Recognition of CheX by a nanobody

The target is the chemotaxis protein CheX from Cereibacter changlensis, or possibly one domain of it. The binder is a 114-residue nanobody, numbered sequentially along its chain.

Target sequence: MTGANILSLPLRLDHEGTRIVQEALRGLRGKALRVDAGKTTFLGALGLQVLLAAAEQWRSEGQGFAVTPCSPAFADDLLRLGAELSDLNEDQP

Starting binder: QVQLQESGGGLVQAGGSLRLSCAASGSISSAKYAGWYRQAPGKQREFVAISYGDVTAYAGSVKGRFTISRDNAKNTVYLQMNSLEPEDTAVYYCNVKKGDTKYWGQGTQVTVSA

In silico complex, binder last:
Amino acid sequence: MTGANILSLPLRLDHEGTRIVQEALRGLRGKALRVDAGKTTFLGALGLQVLLAAAEQWRSEGQGFAVTPCSPAFADDLLRLGAELSDLNEDQP
Amino acid sequence: QVQLQESGGGLVQAGGSLRLSCAASGSISSAKYAGWYRQAPGKQREFVAISYGDVTAYAGSVKGRFTISRDNAKNTVYLQMNSLEPEDTAVYYCNVKKGDTKYWGQGTQVTVSA
Repeated sequence: MTGANILSLPLRLDHEGTRIVQEALRGLRGKALRVDAGKTTFLGALGLQVLLAAAEQWRSEGQGFAVTPCSPAFADDLLRLGAELSDLNEDQP
Repeated sequence: QVQLQESGGGLVQAGGSLRLSCAASGSISSAKYAGWYRQAPGKQREFVAISYGDVTAYAGSVKGRFTISRDNAKNTVYLQMNSLEPEDTAVYYCNVKKGDTKYWGQGTQVTVSA
């Protein structure tokens, strides 16, 4: 993904962290995006919903979207919330 | 109500560094959003970096070379630019968002010679 923008998630995707990320995502539309969750230590349900919606939005615009790297805590929280990384990084075909 | 003034641009050889400053005329401590954009001749203005709370984003072409930061006590947003390339040549604009209003500076020229 040459030329992709890179968004570094906050340490905590709690209510406040999610609100900030949602606003940042609005400003980053129109170009492929790599979301770096390597430092994130907590993923809340609303945060997951915002990321899932963003993945769908980028896909609907024909733009690449990937969450990588992921911290162990982020991955554990995905599983706790009943999701998989492939839900965020879904292949189109 | 907020006026922004960029500085720190100039001519630099490839591989060099510059630090851009964006001084605000009023307090920006309540303004969580700050950003840098650039426009090269004949091109559309493009995203470079944003800082929104403890969230950051960068254009892929500058990630690892450029760093956005801010000093609320000095009402200043910075862009540290390392390992500059001729393709970084552009007018650099800062912005902040206070409330629902985005404020823009007038820009500072950065020229990177081979």

The target's site combines a strand (Asn5 to Ser8), neighbouring loop residues (Ala4, Pro10, Leu11) and a helical surface (Ile20, Val21, Glu23, Ala24, Leu28). The binder's CDR2 runs along the strand and against the helix. All structures and binding outcomes here are predictions from modelled interfaces, not measurements. Each round makes substitutions in the parent sequence, the best binder so far, and is compared with it.

The first round combines Ala34Val in CDR1, where alanine has no steady contact, with Tyr52Arg in CDR2, where tyrosine rests on target Ile20, Glu23 and Ala24. The change is predicted to be strongly affinity-reducing. No reliable pose emerges. A charged arginine may suit this largely nonpolar patch poorly, though valine could also be responsible.

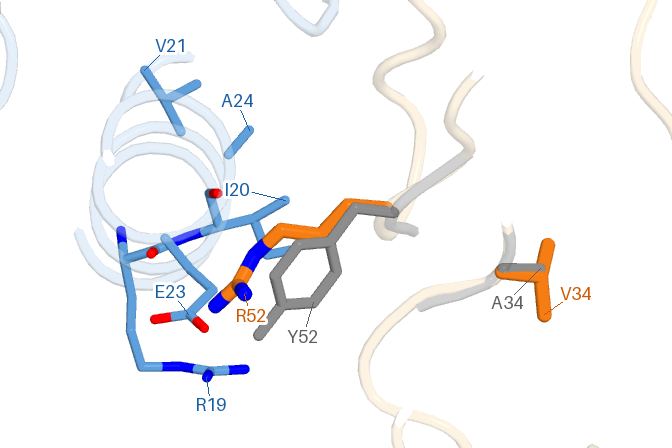
Tyr52Arg and Ala34Val overlaid on the parent pose near target Ile20, Glu23 and Ala24, with old side chains gray, new ones orange and target residues blue. The close-ups each come from a single predicted structure, whose polar contacts are dashed; some don't hold up in repeat predictions, and the text doesn't count them.

Asp54Ser and Ala57Leu, both in CDR2, replace an aspartate that grazes target Pro10 and Leu11 and an alanine seated against target Leu7 and Leu28. The modelled binder ends up binding far worse. Its placement is uncertain, perhaps because leucine overfills the space that alanine occupies.

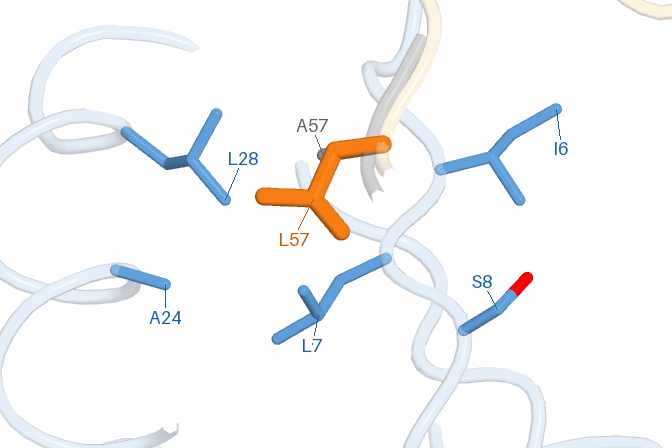
Ala57Leu overlaid on the parent pose near target Leu7 and Leu28.

Tyr58Phe alters a CDR2 residue whose backbone hydrogen-bonds to that of target Ile6, while Ala59Gly alters its neighbour, which brushes target Ala4 and Asn5. As a result, much predicted affinity is lost. The model settles on no pose; glycine's flexibility may loosen the paired backbone.

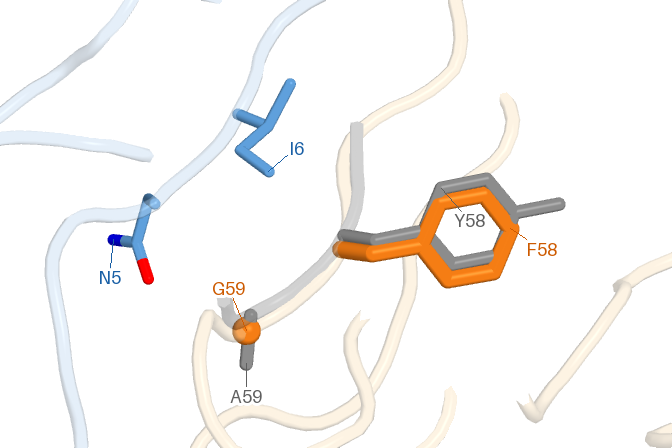
Tyr58Phe and Ala59Gly beside target Asn5 and Ile6.

Tyr52Met revisits the residue on the target helix, alongside Lys102Asp at a CDR3 position with no steady contact. Given both, the binder is predicted to bind better, and this variant becomes the parent sequence. Flexible, nonpolar methionine keeps the packing on target Ile20, Glu23 and Ala24, Asp102 stays off the interface, and binder Lys32 loses its salt bridge to target Glu16. These contacts do not explain the gain.

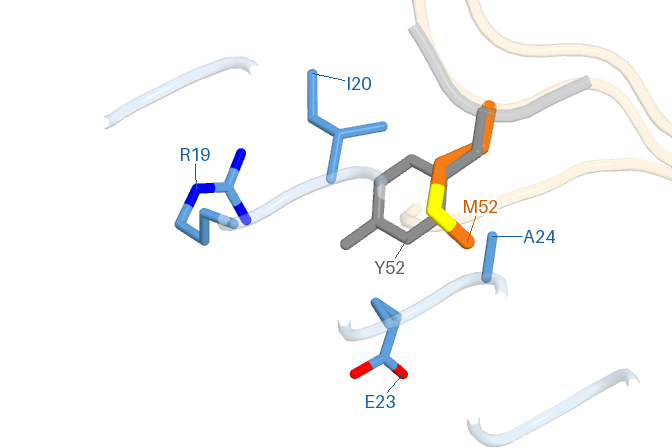
Tyr52Met beside target Ile20, Glu23 and Ala24.

In this parent, binder Asp54 lies against target Pro10, and Lys97 in CDR3 only skims target Glu23. The Asp54Glu and Lys97Arg variant is expected to keep about the same affinity, so the parent stays. The longer glutamate adds a hydrogen bond to the backbone of target Leu11. Arginine forms a salt bridge with Glu23 but approaches target Arg26, whose like charge may offset the benefit.

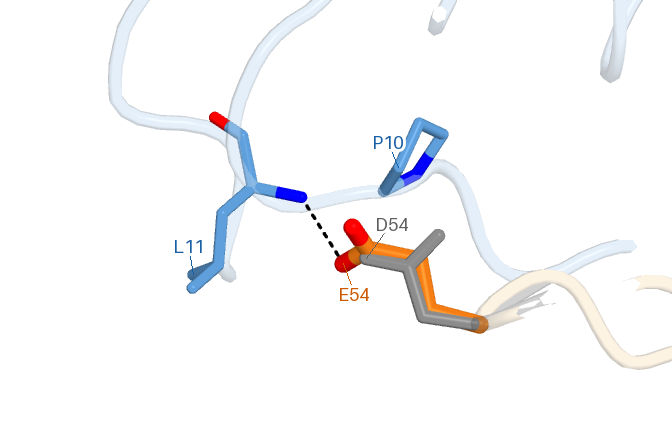
Asp54Glu beside target Pro10 and Leu11.

Lys97Arg, near target Glu23, is next paired with Ala34Leu, away from the interface. The predicted result is a neutral change. Leu34 makes no steady contact and the salt bridge returns, this time without the close approach to Arg26, suggesting that the bridge itself adds little.

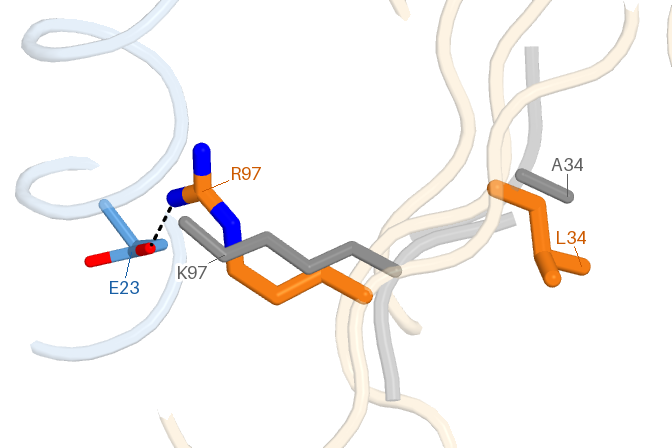
Lys97Arg and Ala34Leu with target Glu23.

Met52Tyr restores the original residue against the target helix, and Lys98Ile changes a noncontacting CDR3 position. The pair is computed to be affinity-neutral. Tyrosine covers target Ile20 and Glu23, though no longer Ala24, and Ile98 stays clear. Either large side chain seems acceptable at 52, so methionine cannot be credited with the earlier gain.

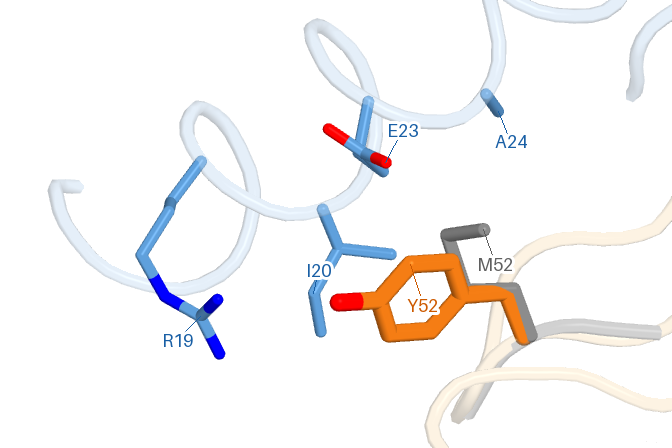
Met52Tyr beside target Ile20, Glu23 and Ala24.

Met52Asn and Asp54Ile change the residues lying on the target helix and target Pro10, respectively. The binder ends up with far weaker predicted binding. The pose shifts: Asn52 keeps target Ile20 and hydrogen-bonds to target Glu16, which Ile54 grazes. Short, polar asparagine probably cannot cover the helix as methionine does.

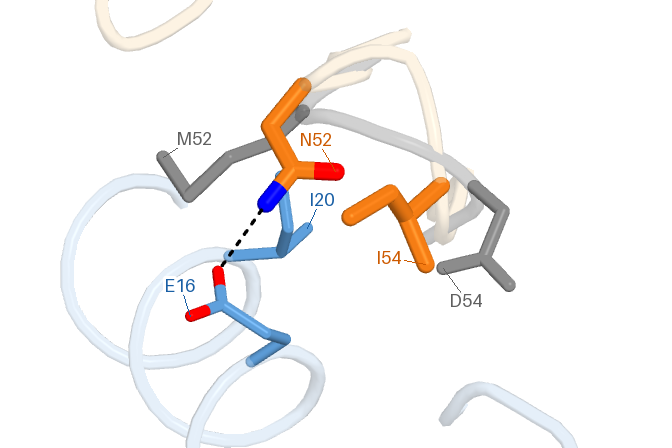
Met52Asn and Asp54Ile near target Glu16 and Ile20, with the parent overlaid on the new pose.

Asp54Glu, at target Pro10, now accompanies Tyr58Trp, opposite target Ile6. Predicted affinity is lost. Glu54 again reaches the target's Leu11 backbone, and Trp58 retains the backbone bond to Ile6. Tryptophan's bulk is a possible cause, but the contacts reveal no defect.

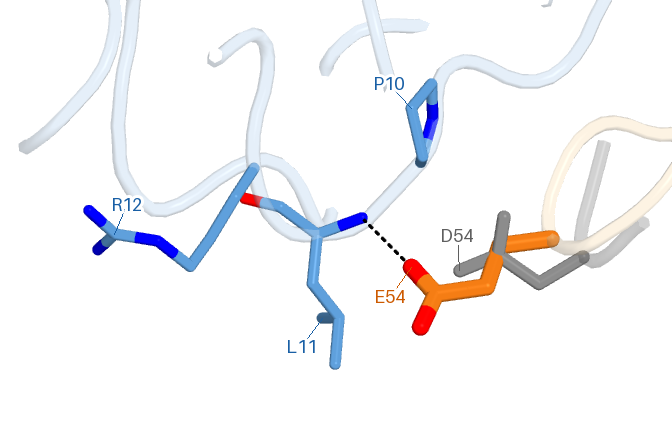
Asp54Glu beside target Pro10, Leu11 and Arg12.

Tyr58Ile and Ala59Ser alter the residues facing target Ile6, Ala4 and Asn5. With them, the binder is expected to bind about as before, and the parent is retained. Ile58 keeps the backbone bond and packs against Ile6, Ser59 makes only light contacts, and binder Asp54 gains a hydrogen bond to the target's Leu11 backbone. Position 58 apparently needs no aromatic ring, and isoleucine suits a strand.

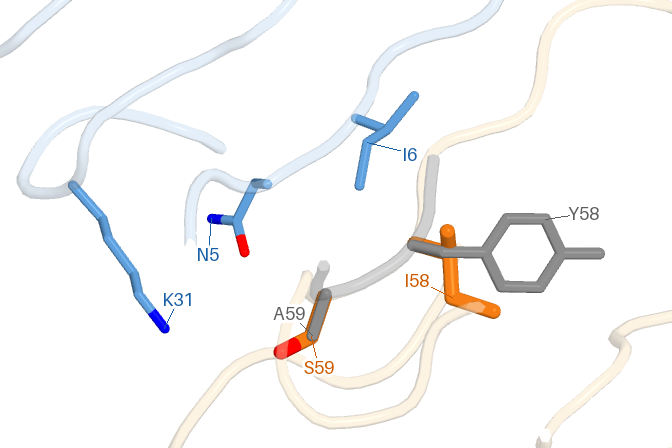
Tyr58Ile and Ala59Ser beside target Asn5, Ile6 and Lys31.

Val55Tyr replaces a CDR2 valine nestled against target Pro10 and Ile20, while Ala59Thr enlarges the residue near target Ala4 and Asn5. The variant is expected to lose much of its affinity. No dependable pose is found, plausibly because the ring does not fit between the target's loop and helix.

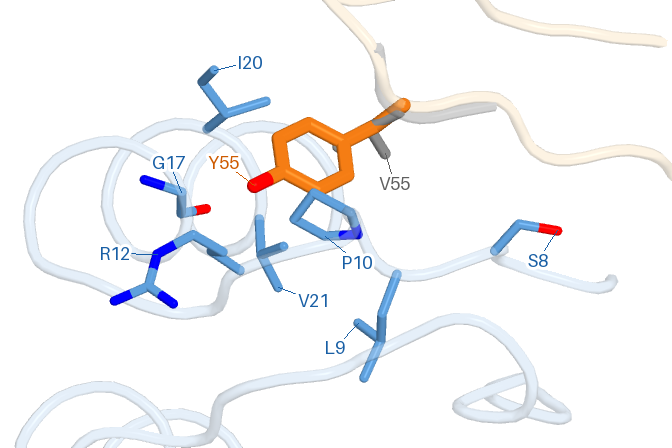
Val55Tyr overlaid on the parent pose near target Pro10 and Ile20.

Asp54Asn removes the charge beside target Pro10, and Thr56Ser trims a CDR2 residue whose backbone pairs with target Ser8. The prediction is a large setback. The pairing survives, but Asn54 only brushes target Pro10 and Ile20. Looser loop packing or serine's weaker strand preference could each contribute.

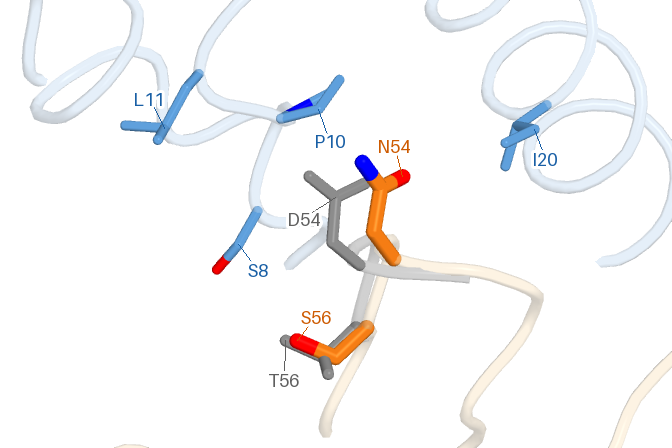
Thr56Ser and Asp54Asn beside target Ser8, Pro10, Leu11 and Ile20.

Thr56Asn, opposite target Ser8, comes with Ala59Trp, near target Ala4 and Asn5. The change is modelled as affinity-reducing. Yet the backbone bond holds, tryptophan spreads over target Gly3, Ala4, Asn5 and Lys31, and binder Val55 and Lys63 gain contacts with target Leu7 and Ser8, respectively. The added contact may not repay the loss of strand-favoring threonine.

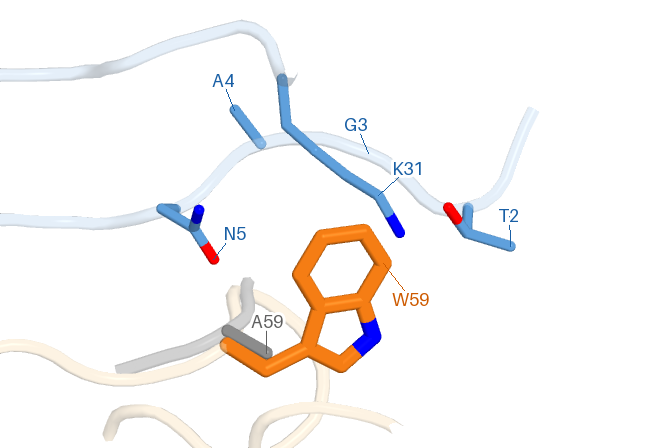
Ala59Trp beside target Gly3, Ala4, Asn5 and Lys31.

Val55Ile enlarges the residue against target Pro10 and Ile20, and Tyr58Gly strips the side chain opposite target Ile6. The binder is predicted to end up binding far worse. Its pose is unresolved; crowding at 55 and a slackened strand at 58 are both plausible.

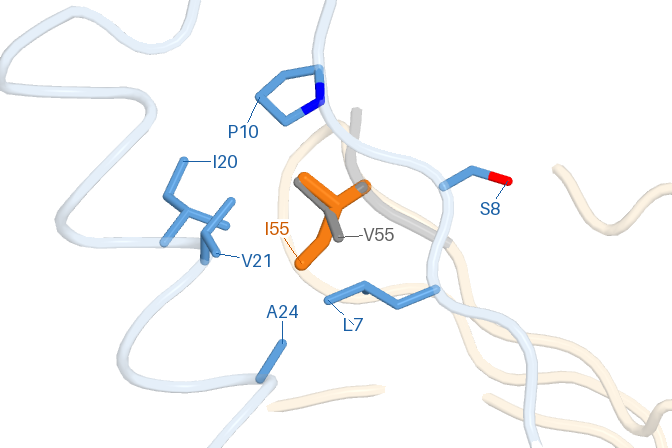
Val55Ile near target Leu7, Pro10 and Ile20.

Met52Thr and Val55Glu change residues that share contact with target Ile20. Computed affinity falls sharply. In a different pose, Thr52 touches target Glu16 and Ile20, while Glu55 hydrogen-bonds to the backbones of target Leu11 and Arg12 but nears negatively charged target Asp14. These polar contacts seem a poor exchange for nonpolar packing.

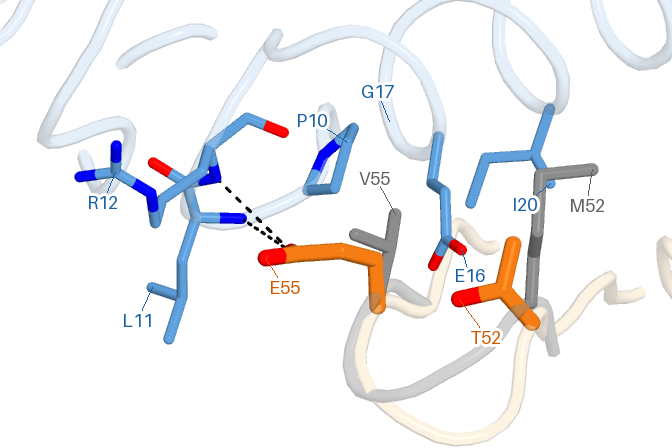
Val55Glu and Met52Thr near target Leu11, Arg12, Glu16 and Ile20, with the parent overlaid on the new pose.

Asp54Glu, at target Pro10, is combined with Thr56Arg, opposite target Ser8. So altered, the binder is predicted to bind worse. Glu54 bonds to the target's Leu11 backbone and Arg56 keeps the strand pairing, so the contacts leave the loss unexplained, though threonine's branched shape may matter.

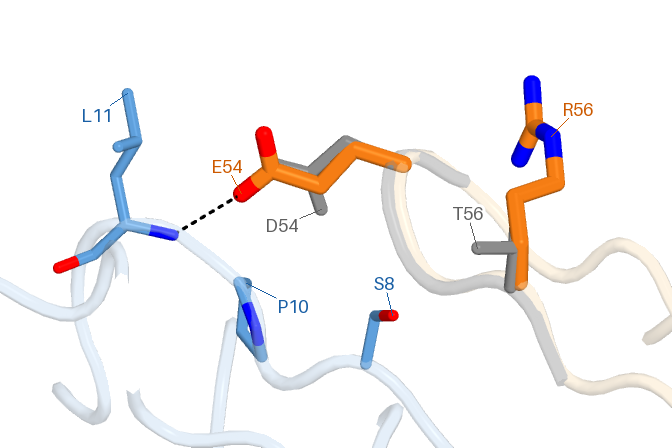
Thr56Arg and Asp54Glu beside target Ser8, Pro10 and Leu11.

Asp54Gln and Thr56Lys change the same positions, facing target Pro10 and Ser8. The variant is predicted to lose affinity heavily. Both contacts persist, but Gln54 lacks glutamate's bond to target Leu11. The result fits a preference for an acid at 54 and threonine at 56, without separating them.

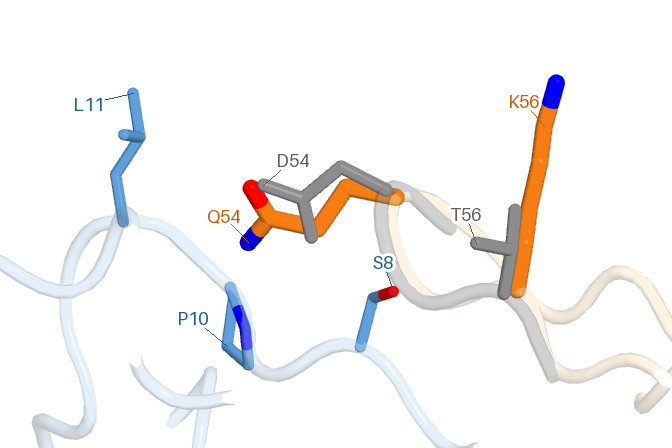
Thr56Lys and Asp54Gln beside target Ser8, Pro10 and Leu11.

Asp54Arg reverses the charge beside target Pro10, and Val55Asn makes the residue against target Pro10 and Ile20 polar. The computed outcome is a large setback. No convincing pose remains, consistent with losing both the acid and the compact nonpolar side chain.

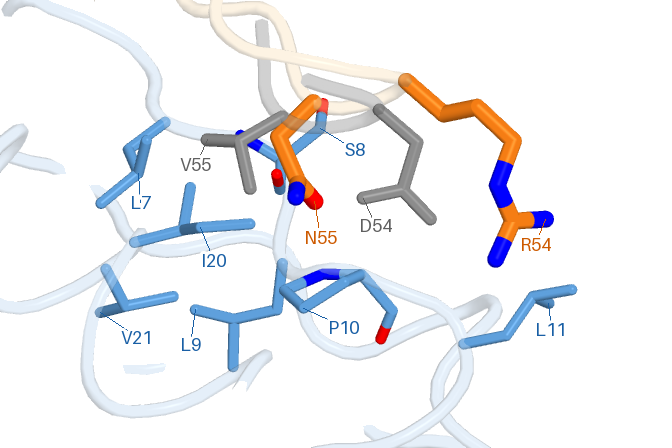
Val55Asn and Asp54Arg overlaid on the parent pose near target Pro10, Leu11 and Ile20.

Tyr33Lys, at a CDR1 position with no steady contact, joins Asp54Glu, at target Pro10. The change is predicted to be strongly affinity-enhancing, and it is carried forward. Glu54 keeps Pro10 and hydrogen-bonds to the target's Leu11 backbone, while Lys33 stays off the interface. That bond brought no net gain with other partners, so Lys33 may help indirectly, but neither substitution is tested alone.

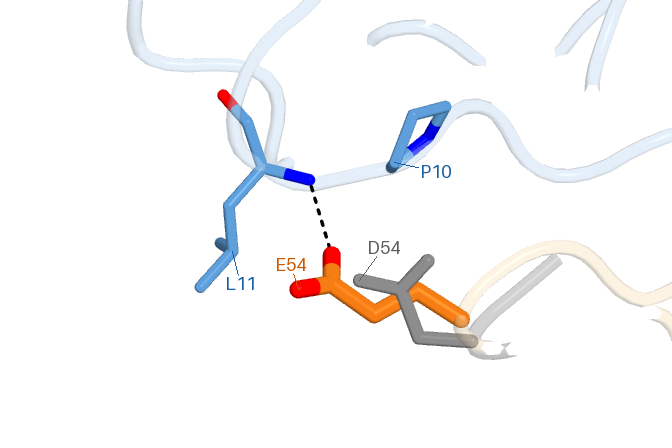
Asp54Glu beside target Pro10 and Leu11.

This variant is the best overall. It carries Tyr33Lys, Tyr52Met, Asp54Glu and Lys102Asp, has a confidently modelled interface, and is predicted to bind far better than the starting binder.

Final binder: QVQLQESGGGLVQAGGSLRLSCAASGSISSAKKAGWYRQAPGKQREFVAISMGEVTAYAGSVKGRFTISRDNAKNTVYLQMNSLEPEDTAVYYCNVKKGDTDYWGQGTQVTVSA

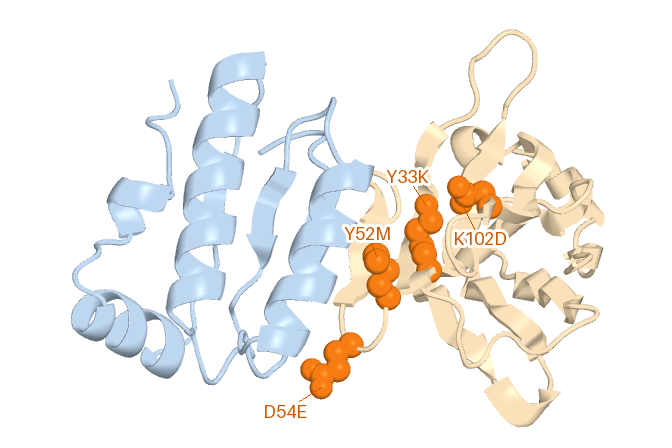
The final complex, with the target pale blue, the binder pale orange and side chains that differ from the start as orange spheres.

The predictions favor a binder that pairs its backbone with the target's strand, through Thr56, Tyr58 and Gly60 to target Ser8, Ile6 and Ala4. Compact nonpolar residues accompany that pairing: Val55 against target Pro10 and Ile20, and Ala57 against target Leu7 and Leu28. In the framework, Phe47 covers target Asn5 and Leu28, and Lys63 lies on target Ile6. Position 52 suits methionine or tyrosine over the helix, 54 an acid that can reach the target's Leu11 backbone, and 97 a positive charge near target Glu23. Threonine is preferred at 56, tyrosine or isoleucine at 58, and alanine or serine at 59.

Although paired substitutions leave individual blame uncertain, the predictions disfavor larger or polar residues at 55, added bulk at 57, short polar or charged residues at 52, loss of the acid at 54, and glycine at 58 or 59.